Side-chain choices in a minibinder for a Sel1-like repeat protein

The target is a Sel1-like repeat protein from Mameliella.

Target sequence: MYENGLGVEQSDTLAARWYRKAADQGHASAQNSLGVMYIRGRGVAQSDKLATQWYRKSADQGYRYAQYSLGVMYEEGRGVPASPAEAARLYVEGLKLGDDWAVERDVSDWDQATARAMQEKLKKRDLYDGPVDGQIGPDSRDAMRALLPN

Starting binder sequence: MSLKSKIIRAKILKEILKNLPEFAETKNKYLRLVANGKMKKAKKVKKKLDKLEAKFNKQFEEFEAQ

Backbone model:
């Protein structure tokens, strides 16, 4: 499905430049959005490496959506070597910041090593007492829900 | 480009950079809701996103016209 037309592509180029200016000024939401533009190749040449670098700057500032964005890059090994442990750490940080994506995520979408790493982190926090088997079921989701702020 | 045009472009750029964090935040929220299948919530956020996008596109066209 096309997400842009001819005029939209020119607008994407200028939008990417403006996102870059805002990202350079330290706006975390703009840093995350610029990462998305690199993932999609919109207004810039597609690049997993640059996307990950911008996501990291955003996540380092505590931007909640960037925790998930960067976590997926580590789960899938995009722009960085794959690391289930780092992905899980970032998903925990996203939950603590109020991003419920990991709770709502389709069970079938979890990389199994990352799912086990997540269960280990939940177990270490005394939030989950089930097996570390990569099966993100109701007990795992309840444990993740417990990380969300009130 | 004339001095007048440079001043106008600088003013438009300042407004774009002022508004861009809210637009980016709203778009990030919308994309998350769509990814999670939360289509009712996504539709509510889309209304706000459309307004911000229209404002942004108008500023974009003004910048280009200089």
């Amino acid at each position: 499905m096309y997400e842009n037309g001819l005029g939209v592509e020119q607008s994407d180029t200028l939008a990417a430049r403006w996102y870059r200016k805002a990202a350079d000024q330290g706006h975390a939401s703009a840093q995350n959005s610029l990462g998305v533009m690199y993932i999609r190749g919109r207004g810039v040449a597609q690049s997993d490496k640059l996307a990950t670098q911008w996501y990291r700057k955003s996540a380092d500032q505590g931007y909640r959506y960037a925790q998930y964005s960067l976590g997926v890059m580590y789960e899938e090994g995009r722009g960085v070597p794959a690391s289930p442990a780092e992905a899980a750490r970032l998903y925990v940080e996203g939950l603590k910041l109020g991003d419920d994506w990991a709770v709502e995520r389709d069970v079938s979408d979890w990389d199994q090593a990352t799912a086990r790493a997540m269960q280990e982190k939940l177990k270490k926090r005394d939030l989950y007492d089930g097996p570390v088997d990569g099966q993100i079921g109701p007990d795992s989701r309840d444990a993740m829900r417990a990380l969300l702020p009130n | 480009m004339s001095l007048k045009s440079k001043i106008i472009r600088a003013k438009i750029l300042k407004e774009i950079l002022k508004n861009l964090p809210e637009f980016a935040e709203t778009k990030n929220k919308y994309l998350r809701l769509v990814a999670n299948g939360k289509m009712k919530k996504a539709k509510k956020v889309k209304k706000k996103l459309d307004k911000l996008e229209a404002k942004f596109n108008k500023q974009f066209e003004e910048f280009e016209a200089q």

All structures and binding outcomes described here are computed predictions, not measurements.

The first candidate puts glutamate in place of Leu17, in the binder's first helix, and scores level with the parent, meaning the best design so far, here the starting sequence. Neither can be placed reliably on the target, so no contacts explain why trading a hydrophobic side chain for an acid matters so little.

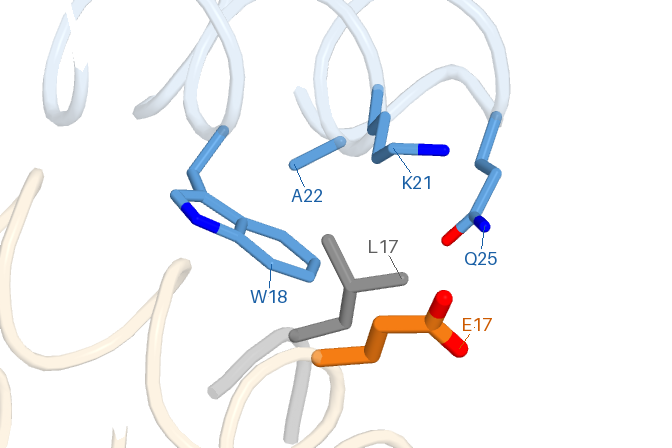
Glutamate (orange) in place of binder Leu17 (gray), with target Trp18, Lys21, Ala22 and Gln25 in blue. Dashes in these pictures mark polar contacts in a single prediction; the discussion ignores those that don't recur across predictions.

Valine in place of Lys29, further along that helix, leaves predicted affinity about the same. The mutation removes a positive charge, but the binding mode stays uncertain and the parent is kept.

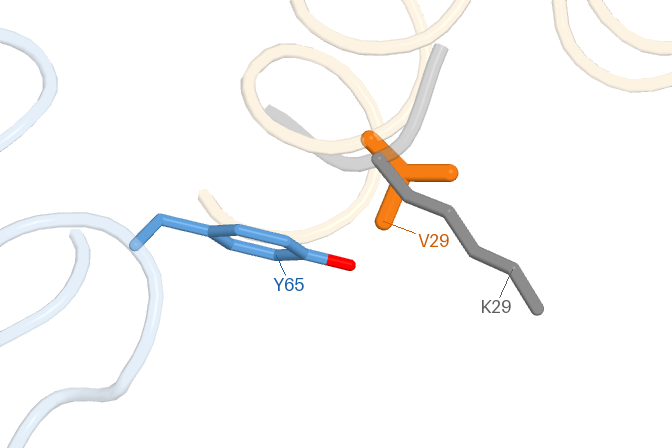
Valine in place of binder Lys29, with target Tyr65.

With isoleucine in place of Leu13, also in the first helix, predicted affinity falls. Isoleucine branches next to the backbone and suits helices less well than leucine, which may contribute, though there is no dependable model of the complex to check.

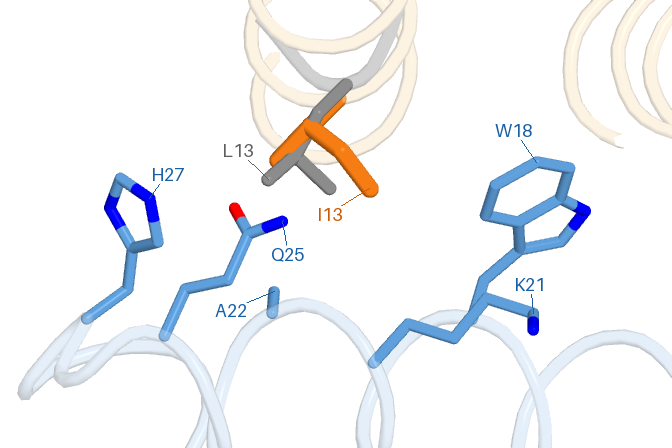
Isoleucine in place of binder Leu13, with the parent overlaid on the candidate's pose and target Trp18, Lys21, Ala22, Gln25 and His27.

Leucine in place of Asn28, in the first helix, has a negative predicted effect. It gives up an amide that can donate and accept hydrogen bonds, but the docking is too uncertain to identify a lost partner.

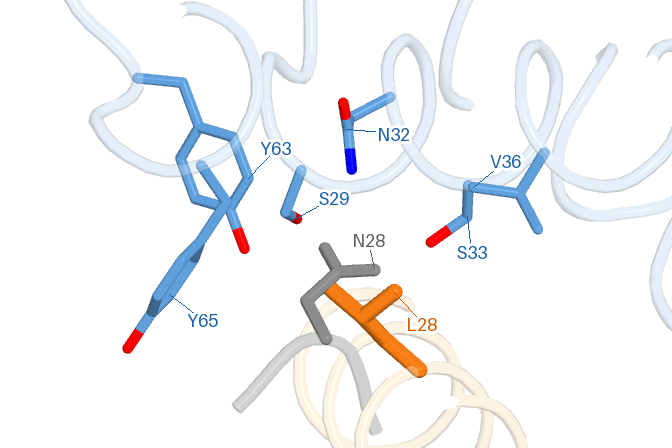
Leucine in place of binder Asn28, with target Ser29, Asn32, Ser33, Tyr63 and Tyr65.

Lysine in place of Arg32, late in the first helix, scores below the parent despite preserving the charge. With neither design convincingly docked, contacts offer no explanation.

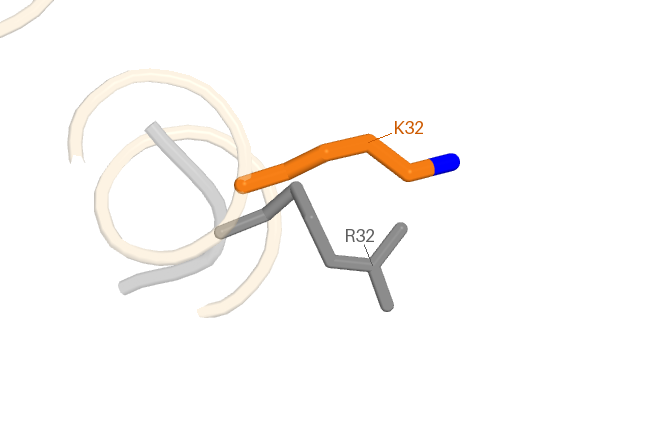
Lysine in place of binder Arg32, with the parent overlaid on the candidate's pose and no target residue near enough to draw.

Alanine in place of the same Arg32 is predicted to be neutral. The alanine rests against target Tyr65 in the model, but this brings no clear advantage, and the starting sequence remains the parent.

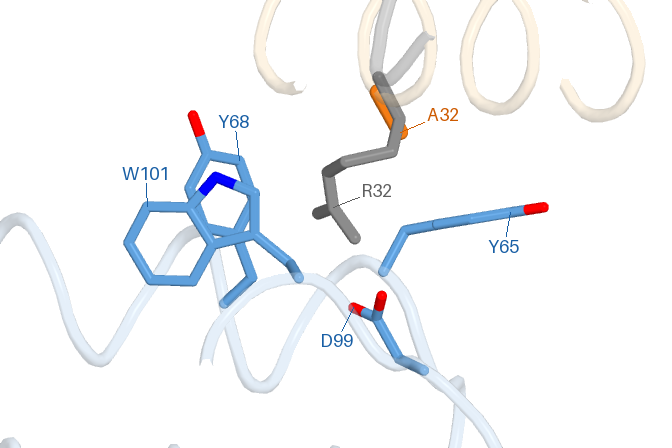
Alanine in place of binder Arg32, with target Tyr65, Tyr68, Asp99 and Trp101.

Methionine in place of Phe23, in the first helix, scores about the same as the parent and is set aside. The flexible chain that replaces the ring only grazes target Tyr19.

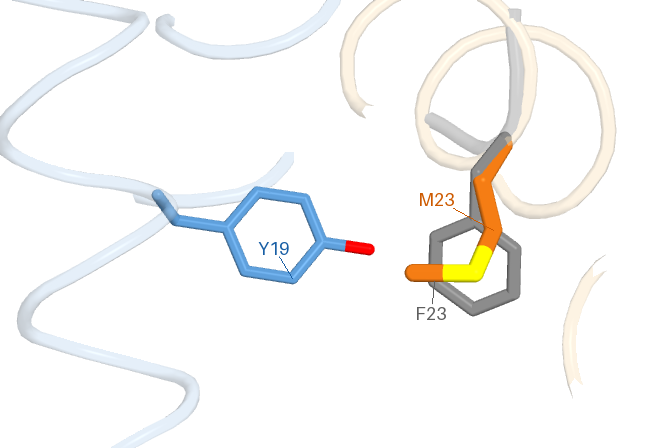
Methionine in place of binder Phe23, with target Tyr19.

Leucine in place of Glu25, in the same helix, is expected to reduce affinity. A carboxylate gives way to hydrocarbon, but without a trustworthy arrangement for either complex, the cause stays open.

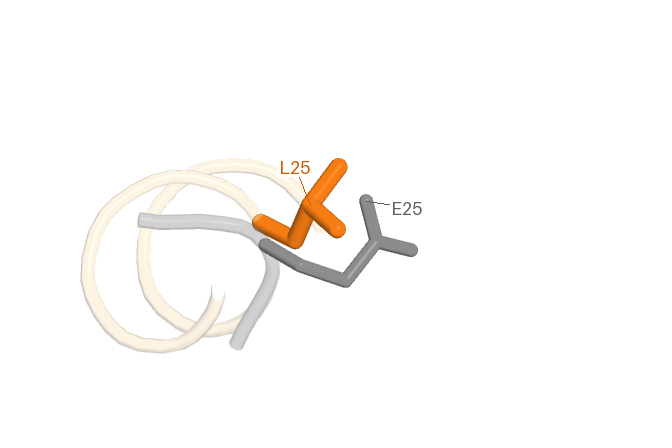
Leucine in place of binder Glu25, with the parent overlaid on the candidate's pose and no target residue within drawing range.

Alanine in place of Leu13 scores far above the parent. Where the parent has no settled binding mode, this candidate packs Ala13 against target Trp18. A methyl group plausibly lets the helix approach the broad indole ring, whereas leucine and isoleucine both take up too much room. This candidate becomes the parent.

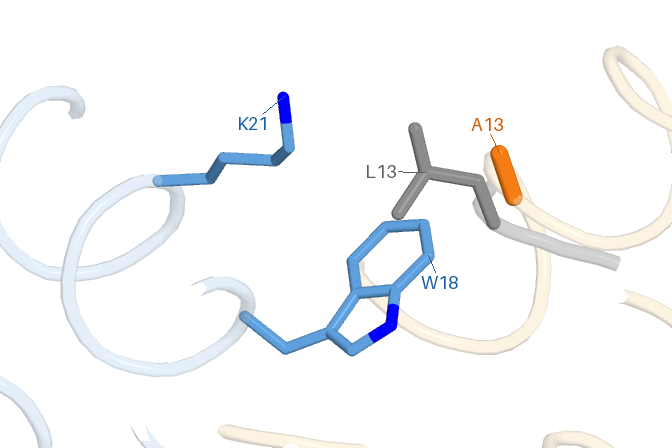
Alanine in place of binder Leu13, with target Trp18 and Lys21.

Aspartate in place of Glu25 is expected to enhance affinity. Both acids hydrogen-bond to target Tyr63 and lie against it, so the contacts alone do not explain the gain. Aspartate, shorter by a methylene, may hold the same interaction with less flexibility to lose. Asp25 joins Ala13 in the parent.

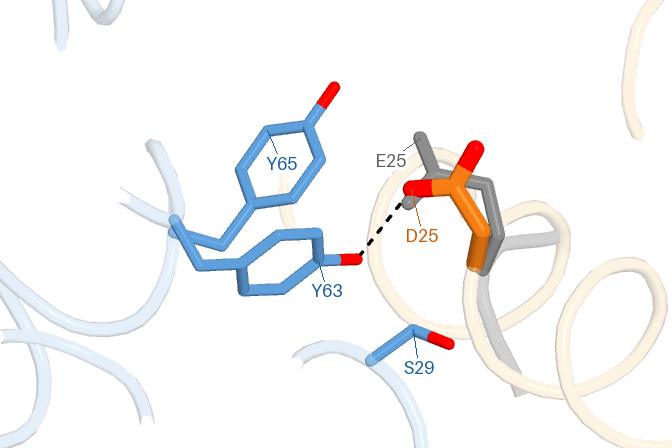
Aspartate in place of binder Glu25, with target Ser29, Tyr63 and Tyr65.

Glutamate in place of Asn57, in the binder's second helix, leaves predicted affinity essentially unchanged and is not kept. Asn57 hydrogen-bonds to the backbone of target Leu6, while glutamate finds no lasting partner. The hydrogen bond from binder Arg32 to the backbone of target Tyr65 also disappears, suggesting that neither bond is essential.

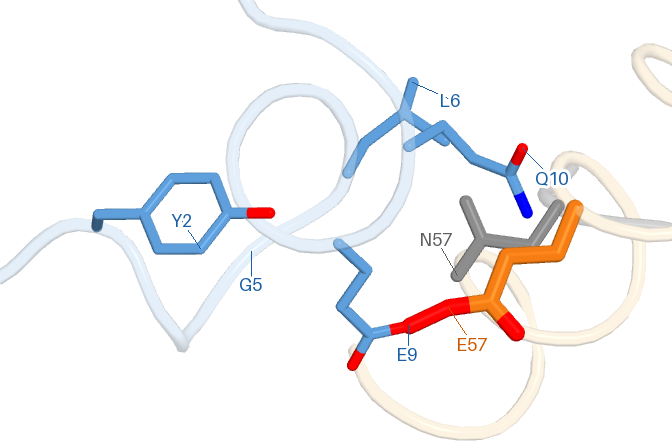
Glutamate in place of binder Asn57, with target Tyr2, Gly5, Leu6, Glu9 and Gln10.

Isoleucine in place of Asn28 is predicted to destabilize the complex. The parent's asparagine hydrogen-bonds to target Asn32, Ser33 and Tyr63 and to the backbone of target Ser29. Isoleucine retains only the packing against target Tyr65. Elsewhere, binder Arg32 loses its bond to that tyrosine's backbone, and binder Phe60 leaves target Leu14. The site appears to need a polar group, which also fits the earlier result with leucine.

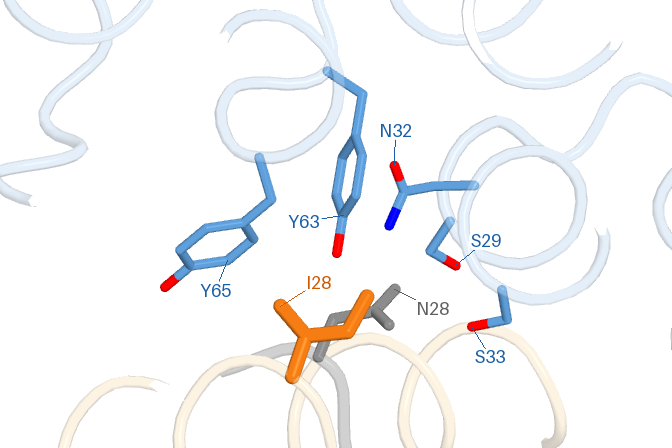
Isoleucine in place of binder Asn28, with target Ser29, Asn32, Ser33, Tyr63 and Tyr65.

With arginine in place of Ala24, in the first helix, predicted affinity falls sharply. Alanine sits against target Ser29, whereas the arginine candidate no longer docks reliably. A long, charged side chain probably cannot fit in that space.

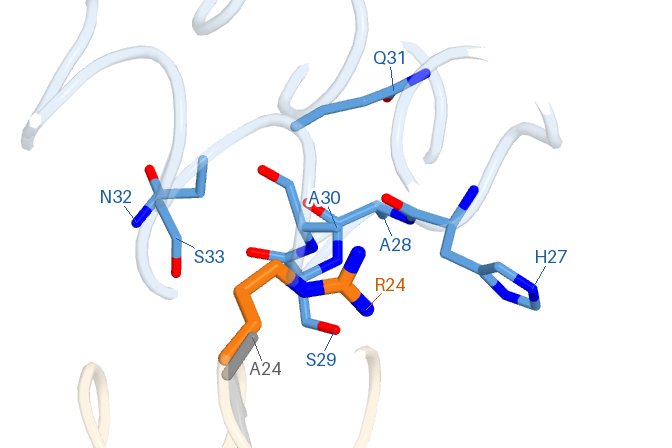
Arginine in place of binder Ala24, overlaid on the parent's pose, with target residues His27 through Ser33.

Phenylalanine in place of Ile16, in the first helix, has a strongly negative predicted effect. Both side chains contact target Trp18. Binder Arg32 loses its bond to the backbone of target Tyr65, but that loss is tolerated in the Glu57 candidate, so the contacts do not account for the size of the drop. The larger, rigid ring may disturb how the helix sits.

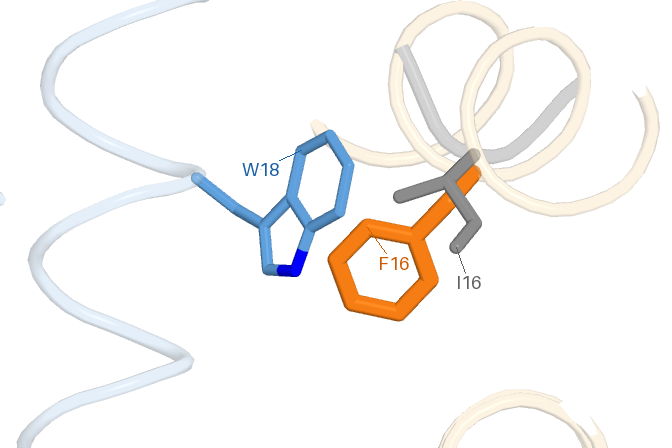
Phenylalanine in place of binder Ile16, with target Trp18.

Threonine in place of Asp25 scores far below the parent. The hydrogen bond and packing with target Tyr63 give way to glancing contact with target Ser29, Tyr63 and Tyr65. Taken with the glutamate and leucine results, this suggests that the position favors a carboxylate, preferably a short one, and that threonine's hydroxyl is no substitute.

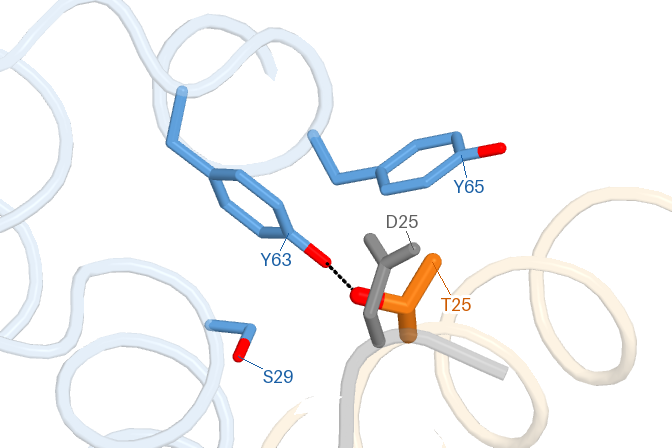
Threonine in place of binder Asp25, with target Ser29, Tyr63 and Tyr65.

Isoleucine in place of Asn57 has no appreciable predicted effect. It exchanges the bond to the backbone of target Leu6 for packing against target Asn4. An amide, an acid and a hydrocarbon all fare alike here, so the position seems permissive, and the parent keeps asparagine.

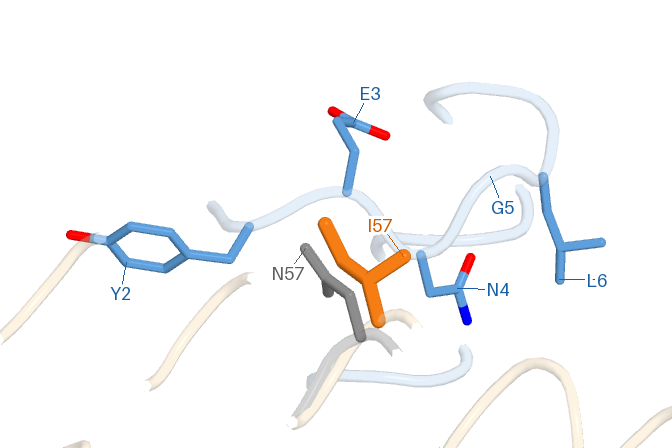
Isoleucine in place of binder Asn57, with target residues Tyr2 through Leu6.

Threonine in place of Ala24 is predicted to destabilize the complex greatly. Locally, it keeps the packing with target Ser29, adds a hydrogen bond to it and reaches target Tyr19. One helical turn away, however, binder Asn28 loses its bonds to target Asn32, Ser33 and the Ser29 backbone. As with arginine, extra bulk is the likely problem: new contacts at a mutated residue can come at a neighbor's expense.

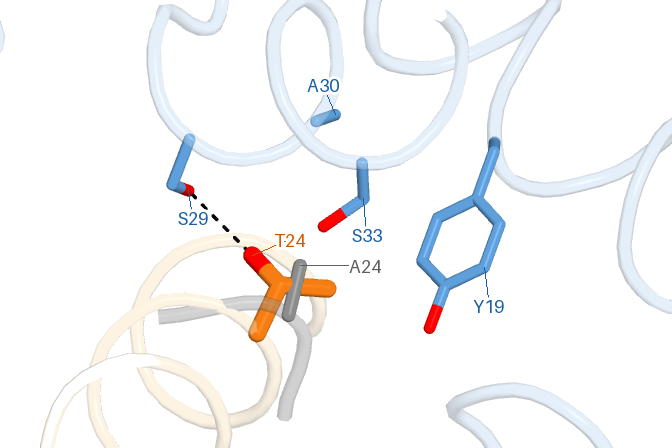
Threonine in place of binder Ala24, with target Tyr19, Ser29, Ala30 and Ser33.

With methionine in place of Phe60, in the second helix, predicted affinity rises substantially. Methionine preserves the contacts with target Leu14 and Trp18 and adds target Ala15, which binder Phe56 now also meets. A flexible side chain may follow this hydrophobic surface better than a flat ring, letting the neighboring turn settle too. This candidate becomes the parent.

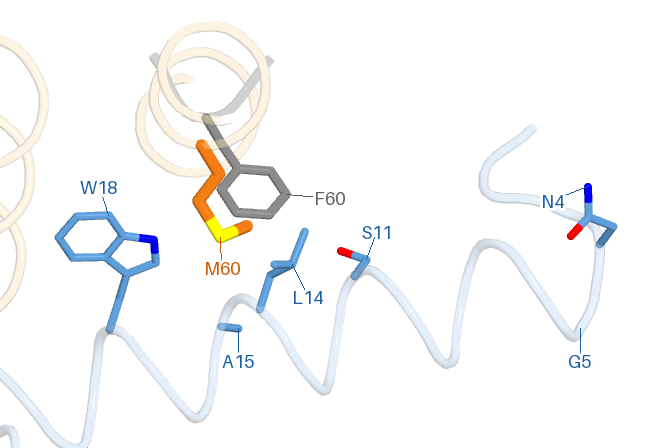
Methionine in place of binder Phe60, with target Ser11, Leu14, Ala15 and Trp18.

Threonine in place of Lys27, in the first helix, scores on a par with the parent and is not carried forward. Either side chain only brushes target Tyr19, consistent with a minor role at the interface.

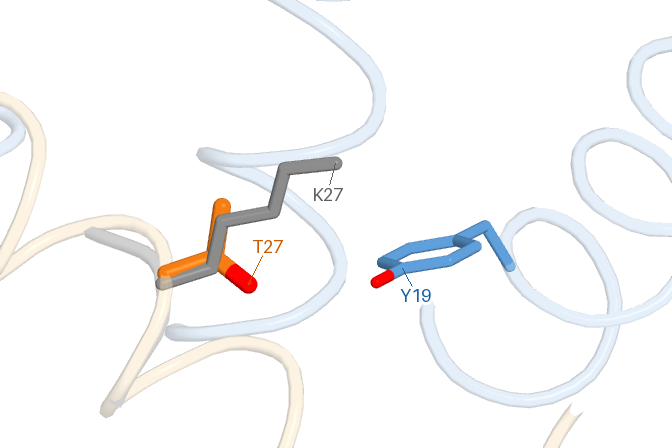
Threonine in place of binder Lys27, with target Tyr19.

The best design overall has alanine in place of Leu13, aspartate in place of Glu25 and methionine in place of Phe60. It scores far above the starting sequence, and its interface is predicted with confidence.

Final binder sequence: MSLKSKIIRAKIAKEILKNLPEFADTKNKYLRLVANGKMKKAKKVKKKLDKLEAKFNKQMEEFEAQ

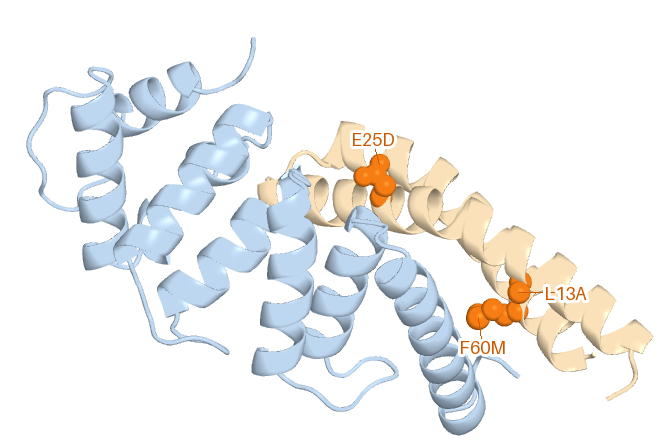
The whole final complex, with the target pale blue, the binder pale orange and the mutated side chains Ala13, Asp25 and Met60 as orange spheres.

The predictions favor a binder that surrounds target Trp18 with well-fitted hydrophobic side chains: Ala13, Ile16, Leu17 and Leu20 from its first helix, and Phe56, Met60 and Phe63 from its second. Shape appears to count for more than bulk. Binder position 13 does best with a small residue, 16 with isoleucine over phenylalanine, and 60 with a flexible methionine that also covers target Leu14 and Ala15.

Next to that patch, they favor a close polar fit. Binder Ala24 stays small against target Ser29, Asp25 offers a short acid to target Tyr63, and the amide of Asn28 bonds to target Ser29, Asn32, Ser33 and Tyr63. Further along, binder Arg32 and Lys38 form modelled salt bridges with target Asp99 and Asp100, respectively, although these candidates do not establish their value. Binder positions 27 and 57 tolerate the mutations tried. The changes to avoid, by these predictions, are added bulk at binder positions 13, 16 and 24, loss of the acid at 25, and a hydrophobic side chain at 28.